# Shaping a nanobody against an ABM domain-containing protein

The target was an ABM domain-containing protein from an Acidobacteriota bacterium.

Target sequence: MTAVIALVWMFDVRPDMTHDFERFYGADGDWTALSRRSRSFLGSSFLKDIASSSRYLLVEYWGEMVVYEKHVASFEKAIEALQRERDRFVLRMDAVGVFNALDTPDRKGPTWSRRGG

Starting nanobody, numbered sequentially along the chain: QVQLVESGGGSVQAGGSLRLSCAASGSIFRILTMGWFRQAPGKEREGVAALERGSRRKYYADSVKGRFTVSLDNAKNTVYLQMNSLKPEDTALYYCAAQPRVTRGVLDPSEYDYWGQGTQVTVSA

In silico complex, binder last:
Amino acid sequence: MTAVIALVWMFDVRPDMTHDFERFYGADGDWTALSRRSRSFLGSSFLKDIASSSRYLLVEYWGEMVVYEKHVASFEKAIEALQRERDRFVLRMDAVGVFNALDTPDRKGPTWSRRGG
Amino acid sequence: QVQLVESGGGSVQAGGSLRLSCAASGSIFRILTMGWFRQAPGKEREGVAALERGSRRKYYADSVKGRFTVSLDNAKNTVYLQMNSLKPEDTALYYCAAQPRVTRGVLDPSEYDYWGQGTQVTVSA
């Protein structure tokens, strides 16, 4: 059994720069590309607050905290540059915490047509 | 939980130098910004310098710009305050502090969640 951890951040973003912010942490963004350099990075959930169009939650899933810490140390200069770029979009960032990702009942994601066989 | 331990305080003559250290332990993930604050007798606690751990951005109060330098050793989770050209008005109890945020008011003590015990700096004429 492999433990999975969740690293959680919350952001308040400049309302006129939400598109750039969403790209930065999105699937094709520069931050996500850096996280993917580690085999311990297991993916992310990037969430936009329904009640506030400028508030976001980022959850990154990693295999172990120590591997995440080594990743950050290994890419220190790249992370510094990316975080300075991010500051153009962000008014406030909170490091919410590190959580164990617990097993949950299987739930269907978005429903769509089966891929053609 | 974050723990902060300061060291390096002491007495020096005006014009001298001191280097303060602040070692952080515990929930390091929740430390996005580290700051140095000081409080002289009869005065309010004031921000001196701060550093964002990720971006490495540094901030200084006008009264210490050019004389003090904040720096970070990420491997040791330790922030330093190099204090040069010290003046008697720099005499104060110096505190290390940390917050889990990057926000405005980086030198505002009300924005900080975790505090060290303080280390005394005394600068004689």

Every structure and outcome here was predicted by computation, and none was measured in an experiment.

## The binder's loops against the target's strands

The first variant combined F to Y at position 29, R to K at position 56 and P to N at position 100, and predicted binding was reduced. In CDR1, F29 had nestled against the target's L7, W9, M65, A95, G97 and V98, whereas tyrosine kept only M65 and V98. The other replacements retained their contacts, so a hydroxyl in this hydrophobic patch was the likeliest culprit.

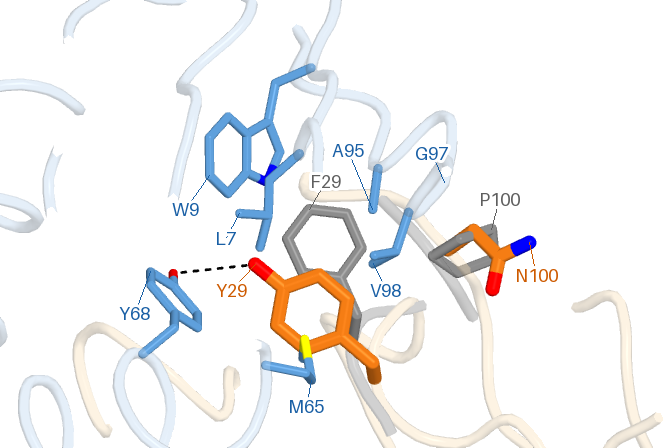
F to Y at position 29 and P to N at position 100 near target W9, M65 and A95, with old side chains gray, new ones orange and target residues blue. These views use one predicted model apiece and draw its polar contacts as dashes; a bond that most other predictions lack is treated as absent in the text.

L to W at position 32 was predicted to be severely damaging. This CDR1 leucine had rested on the target's M93 and A95. The variant could not be placed reliably, perhaps because the indole needed too much room.

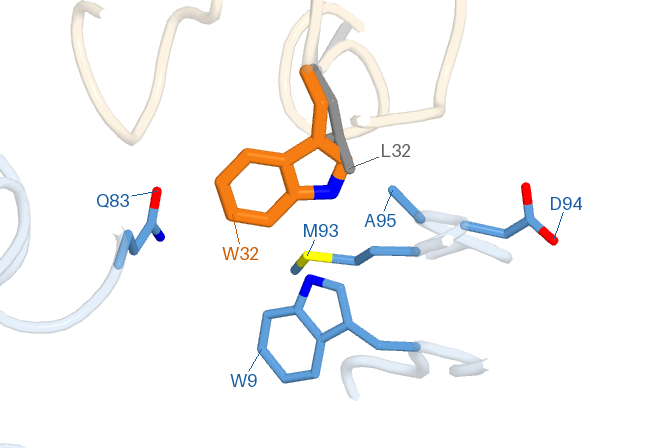
L to W at position 32, laid onto the earlier pose near target M93 and A95.

Combining F to Y at position 29, L to I at position 32 and T to S at position 103 sharply reduced predicted binding. The original CDR1 pair had covered hydrophobic surface, while T103 in CDR3 only grazed the target's L91 and R92. No dependable pose emerged to show which replacement mattered.

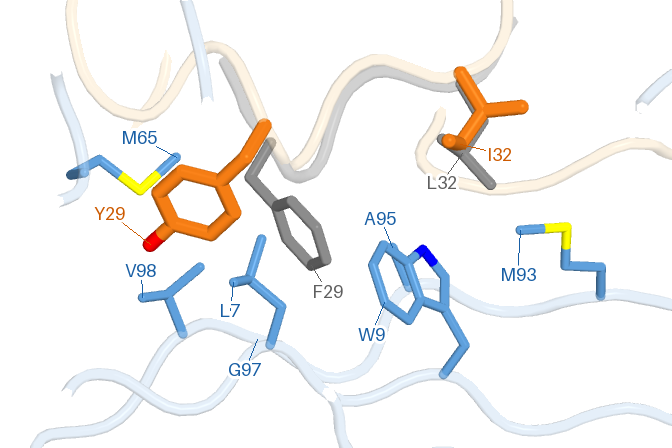
F to Y at position 29 and L to I at position 32, near target W9, M93 and A95.

R to K at position 101 was far inferior by the score. In CDR3, lysine stayed against the target's D94 but left R92, giving up both a contact and a nearby like charge. The binder's F29 also lost the target's M65. These small shifts did not explain so large a drop.

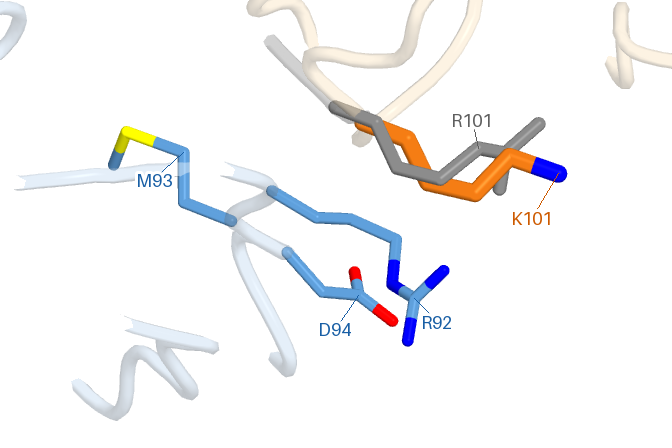
R to K at position 101, beside target R92 and D94.

With L to H at position 32, G to N at position 54 and T to Y at position 103, the nanobody was expected to be a much weaker binder. N54 hydrogen-bonded to the target's Q83, and Y103 leaned on its L91 and R92, but H32 lost the target's A95. A polar ring on hydrophobic surface may have outweighed the gains, though no replacement was isolated.

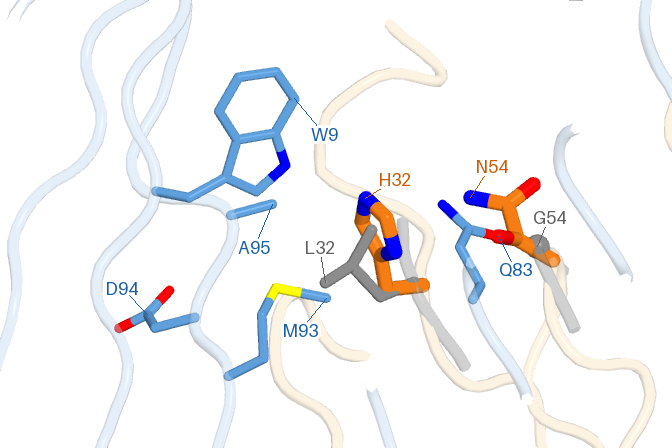
L to H at position 32 and G to N at position 54, near target Q83, M93 and A95.

## CDR2 along the target's helix

R to K at position 56, this time alone, improved predicted binding and gave the best design so far. Like arginine, lysine lay against the target's E76 and E80 and formed a salt bridge with E76. A positive charge suited this acidic stretch, but the contacts did not reveal why lysine did better.

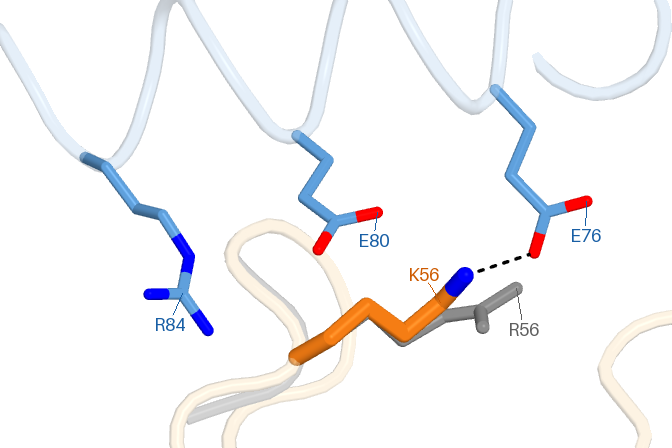
R to K at position 56, facing target E76 and E80.

On that background, S to I at position 55 was predicted to be advantageous and was carried forward. Serine had touched the target's Q83 and made backbone hydrogen bonds to Q83 and R84. Isoleucine kept the bond to R84 and spread across Q83, R84 and D87, plausibly covering the carbon portions of those polar side chains. The binder's K56 switched its salt bridge to the target's E80, and T103 gained a hydrogen bond to the target's R92.

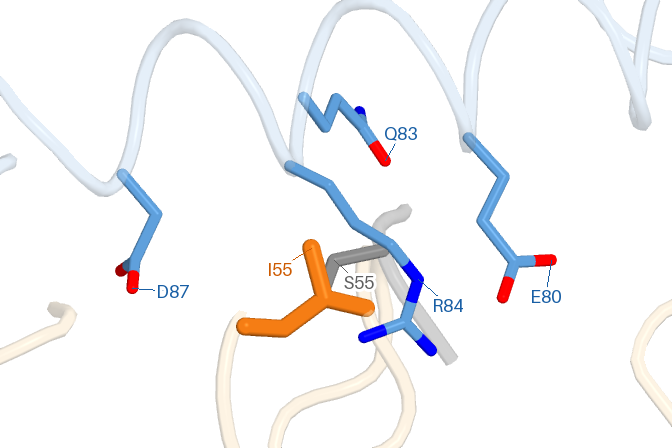
S to I at position 55, against target Q83, R84 and D87.

I to P at position 55 was inferior by the score to the best design so far. Proline still met the target's Q83 and R84 but no longer reached D87, and the binder's T103 lost its hydrogen bond. The compact ring probably covered the helix less well.

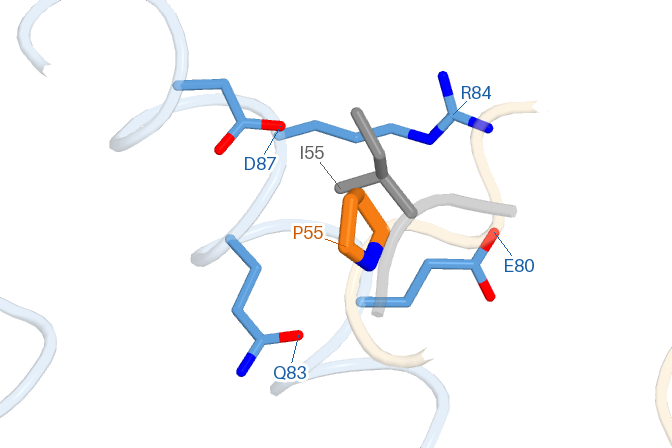
I to P at position 55, with target Q83, R84 and D87.

## Charged contacts and the strand edge

Predicted binding fell steeply with L to Y at position 32, R to F at position 57 and R to L at position 101. The binder's R57 had formed a salt bridge with the target's D87, which phenylalanine could not supply. With strand contacts also altered and the pose uncertain, the cause remained open.

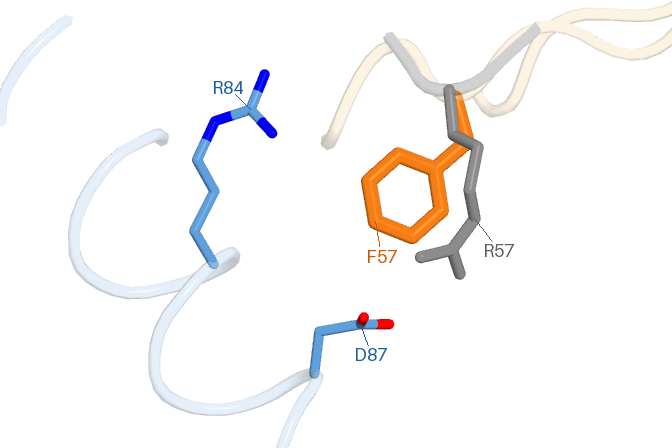
R to F at position 57, laid onto the earlier pose near target R84 and D87.

R to E at position 101 was predicted to be damaging. Reversing the charge created a salt bridge with the target's R92 but put an acid beside its D94, and the binder's T103 lost its hydrogen bond. One repulsion had apparently been exchanged for another.

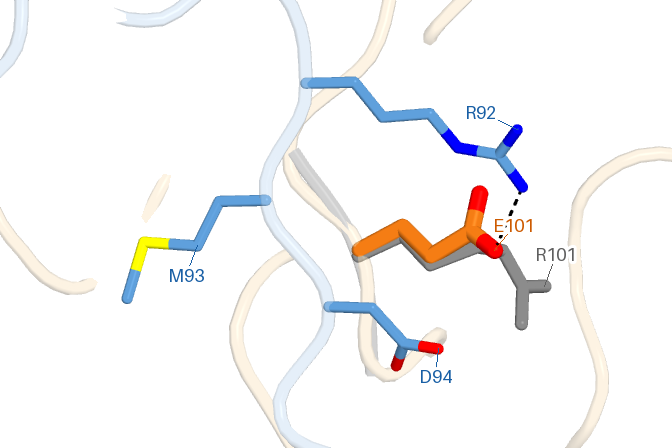
R to E at position 101, near target R92 and D94.

A variant carrying R to H at position 57, P to Y at position 100 and V to Y at position 102 was expected to bind far more weakly. Beforehand, R57 had paired with the target's D87, while P100 and V102 made backbone-to-backbone hydrogen bonds with its A95 and M93. Bulky rings may have disturbed this strand pairing, but there was no trustworthy pose to check.

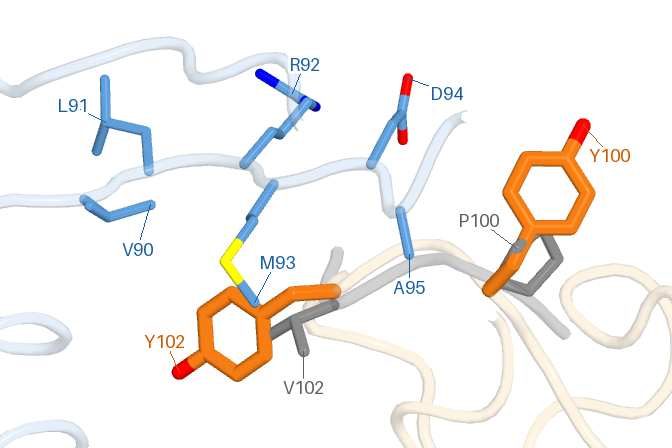
V to Y at position 102 and P to Y at position 100, near target M93 and A95.

R to K at position 101, now alongside I55 and K56, left predicted binding essentially unchanged and was not kept. Lysine again touched the target's D94 and avoided R92, while the binder's T103 lost its hydrogen bond. The earlier penalty therefore seemed to depend on the surrounding design.

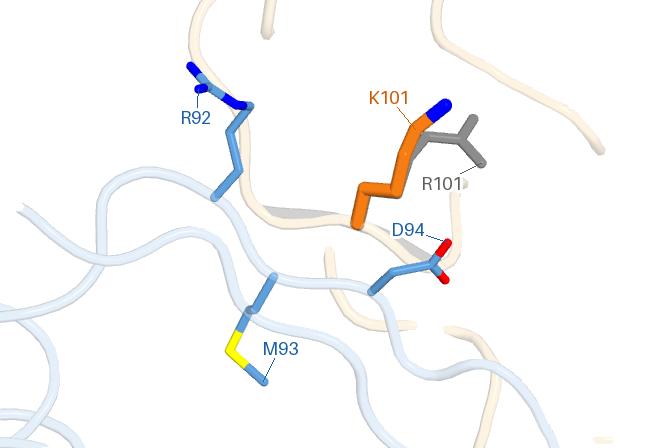
R to K at position 101, with target R92, M93 and D94.

The reversal K to R at position 56 was predicted to be tolerated, with no clear gain, so lysine stayed. The salt bridge moved from the target's E80 to E76, and the binder's framework residue N74 lost its hydrogen bond to E76. Either positive side chain appeared adequate on this background.

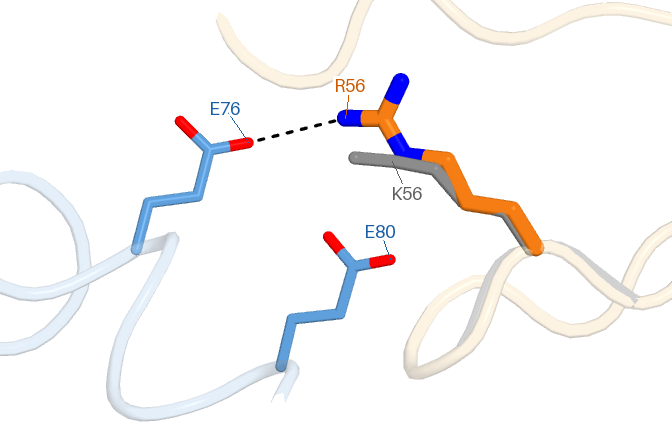
K to R at position 56, facing target E76 and E80.

Together, R to M at position 30, R to H at position 101 and T to G at position 103 improved predicted binding, making this the best design so far. R30 had hydrogen-bonded to the backbone of the target's A95 and V96, whereas methionine lay along A95, V96 and G97. H101 hydrogen-bonded to the target's D94 without arginine's like charge beside R92. G103 gave up threonine's bond to that same R92, but the binder's R104 gained a salt bridge with the target's D94. Better hydrophobic coverage and charge matching may both have helped, though no single replacement could be credited.

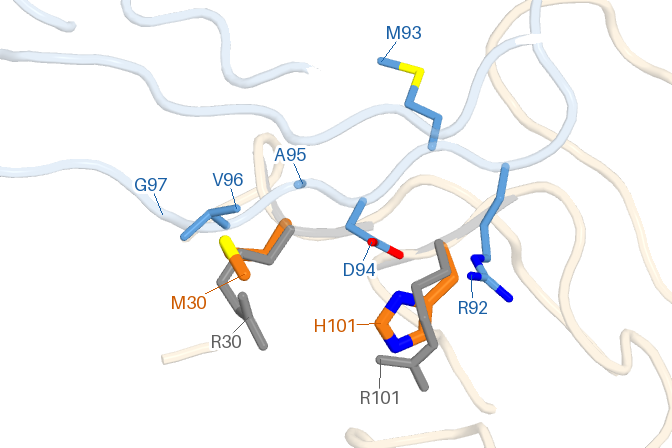
R to M at position 30 and R to H at position 101, along target R92 through G97.

## Close fit in CDR2 and CDR3

G to L at position 54 greatly reduced predicted binding relative to that design. Glycine had only brushed the target's E80 and Q83, yet with leucine no convincing complex emerged. The loop may have needed glycine's small size or backbone freedom.

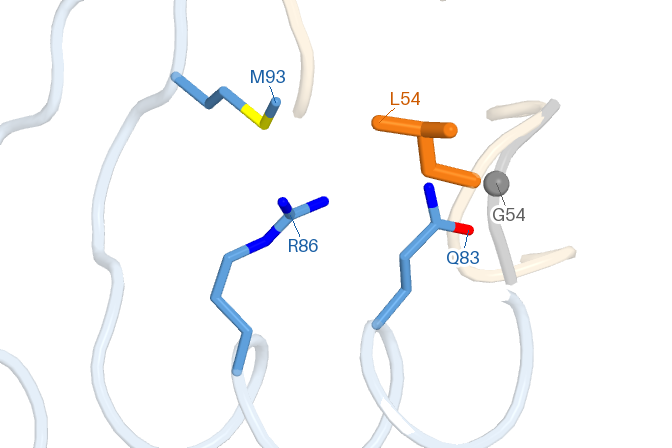
G to L at position 54, laid onto the earlier pose near target Q83, R86 and M93.

P to L at position 100 was far inferior by the score. The backbone bond to the target's A95 survived, but CDR1 contacts shifted: F29 traded the target's A95 and G97 for M65 and Y68, and M30 lost the target's V96. Proline's rigidity may have helped seat the loops.

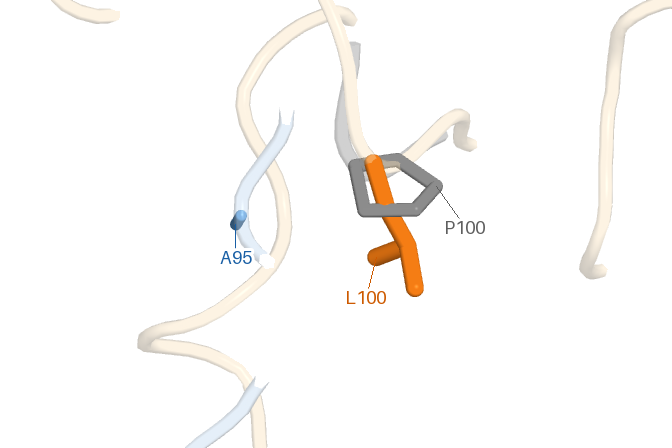
P to L at position 100, beside target A95.

Combining G to D at position 54, I to V at position 55 and G to Q at position 103 was expected to give a weaker binder. D54 gained a salt bridge with the target's R86, but V55 lost contact with the target's Q83 and the backbone bond to its R84. Q103 made only glancing contact, and the binder's N74 lost its hydrogen bond. The new charge pair apparently did not compensate.

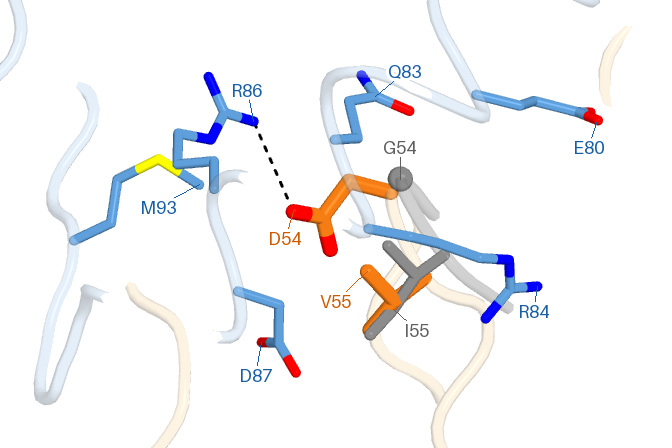
I to V at position 55 and G to D at position 54, near target Q83, R84 and R86.

H to Y at position 101 left predicted binding about the same, and histidine was retained. Tyrosine rested against the target's D94 instead of hydrogen-bonding to it, suggesting that this particular bond was dispensable.

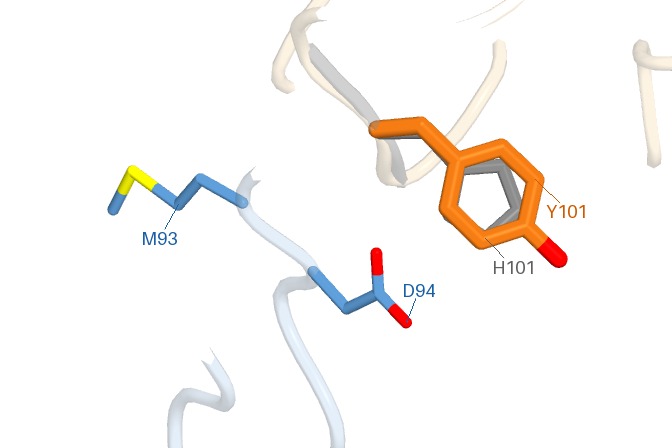
H to Y at position 101, beside target M93 and D94.

## The whole interface

The best design overall carried M30, I55, K56, H101 and G103. It was far superior to the start by the score, and its interface was predicted with confidence.

Final sequence: QVQLVESGGGSVQAGGSLRLSCAASGSIFMILTMGWFRQAPGKEREGVAALERGIKRKYYADSVKGRFTVSLDNAKNTVYLQMNSLKPEDTALYYCAAQPHVGRGVLDPSEYDYWGQGTQVTVSA

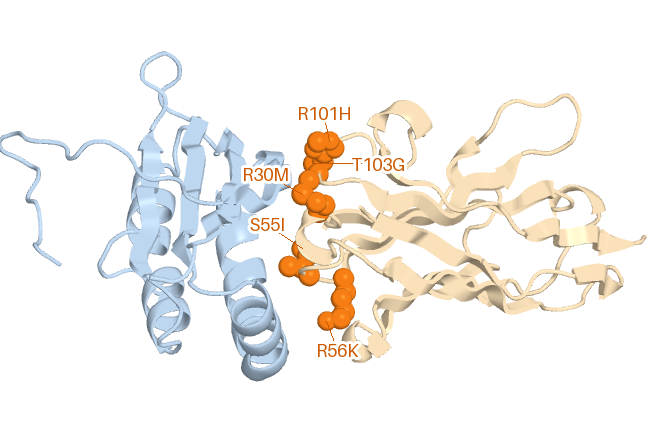
The final complex, with the target pale blue, the binder pale orange and side chains that differ from the start as orange spheres.

So what did this target want? On its strands, the predictions favored hydrophobic binder residues: F29 against the target's L7, W9 and V98, M30 along its A95 to G97, and L32 on its M93 and A95. The binder's P100 and V102 supplied backbone pairing, while histidine or tyrosine at position 101, together with R104, faced the target's D94.

Along the helix, they favored binder residues G54 and I55, a positive side chain at position 56 for the target's E76 or E80, and R57 opposite its D87.

The predictions argued against an acid at binder position 101, a ring at position 32, and giving up G54 or P100. Tyrosine at position 29 also appeared only in inferior variants, although, like several of these replacements, it was never tried alone.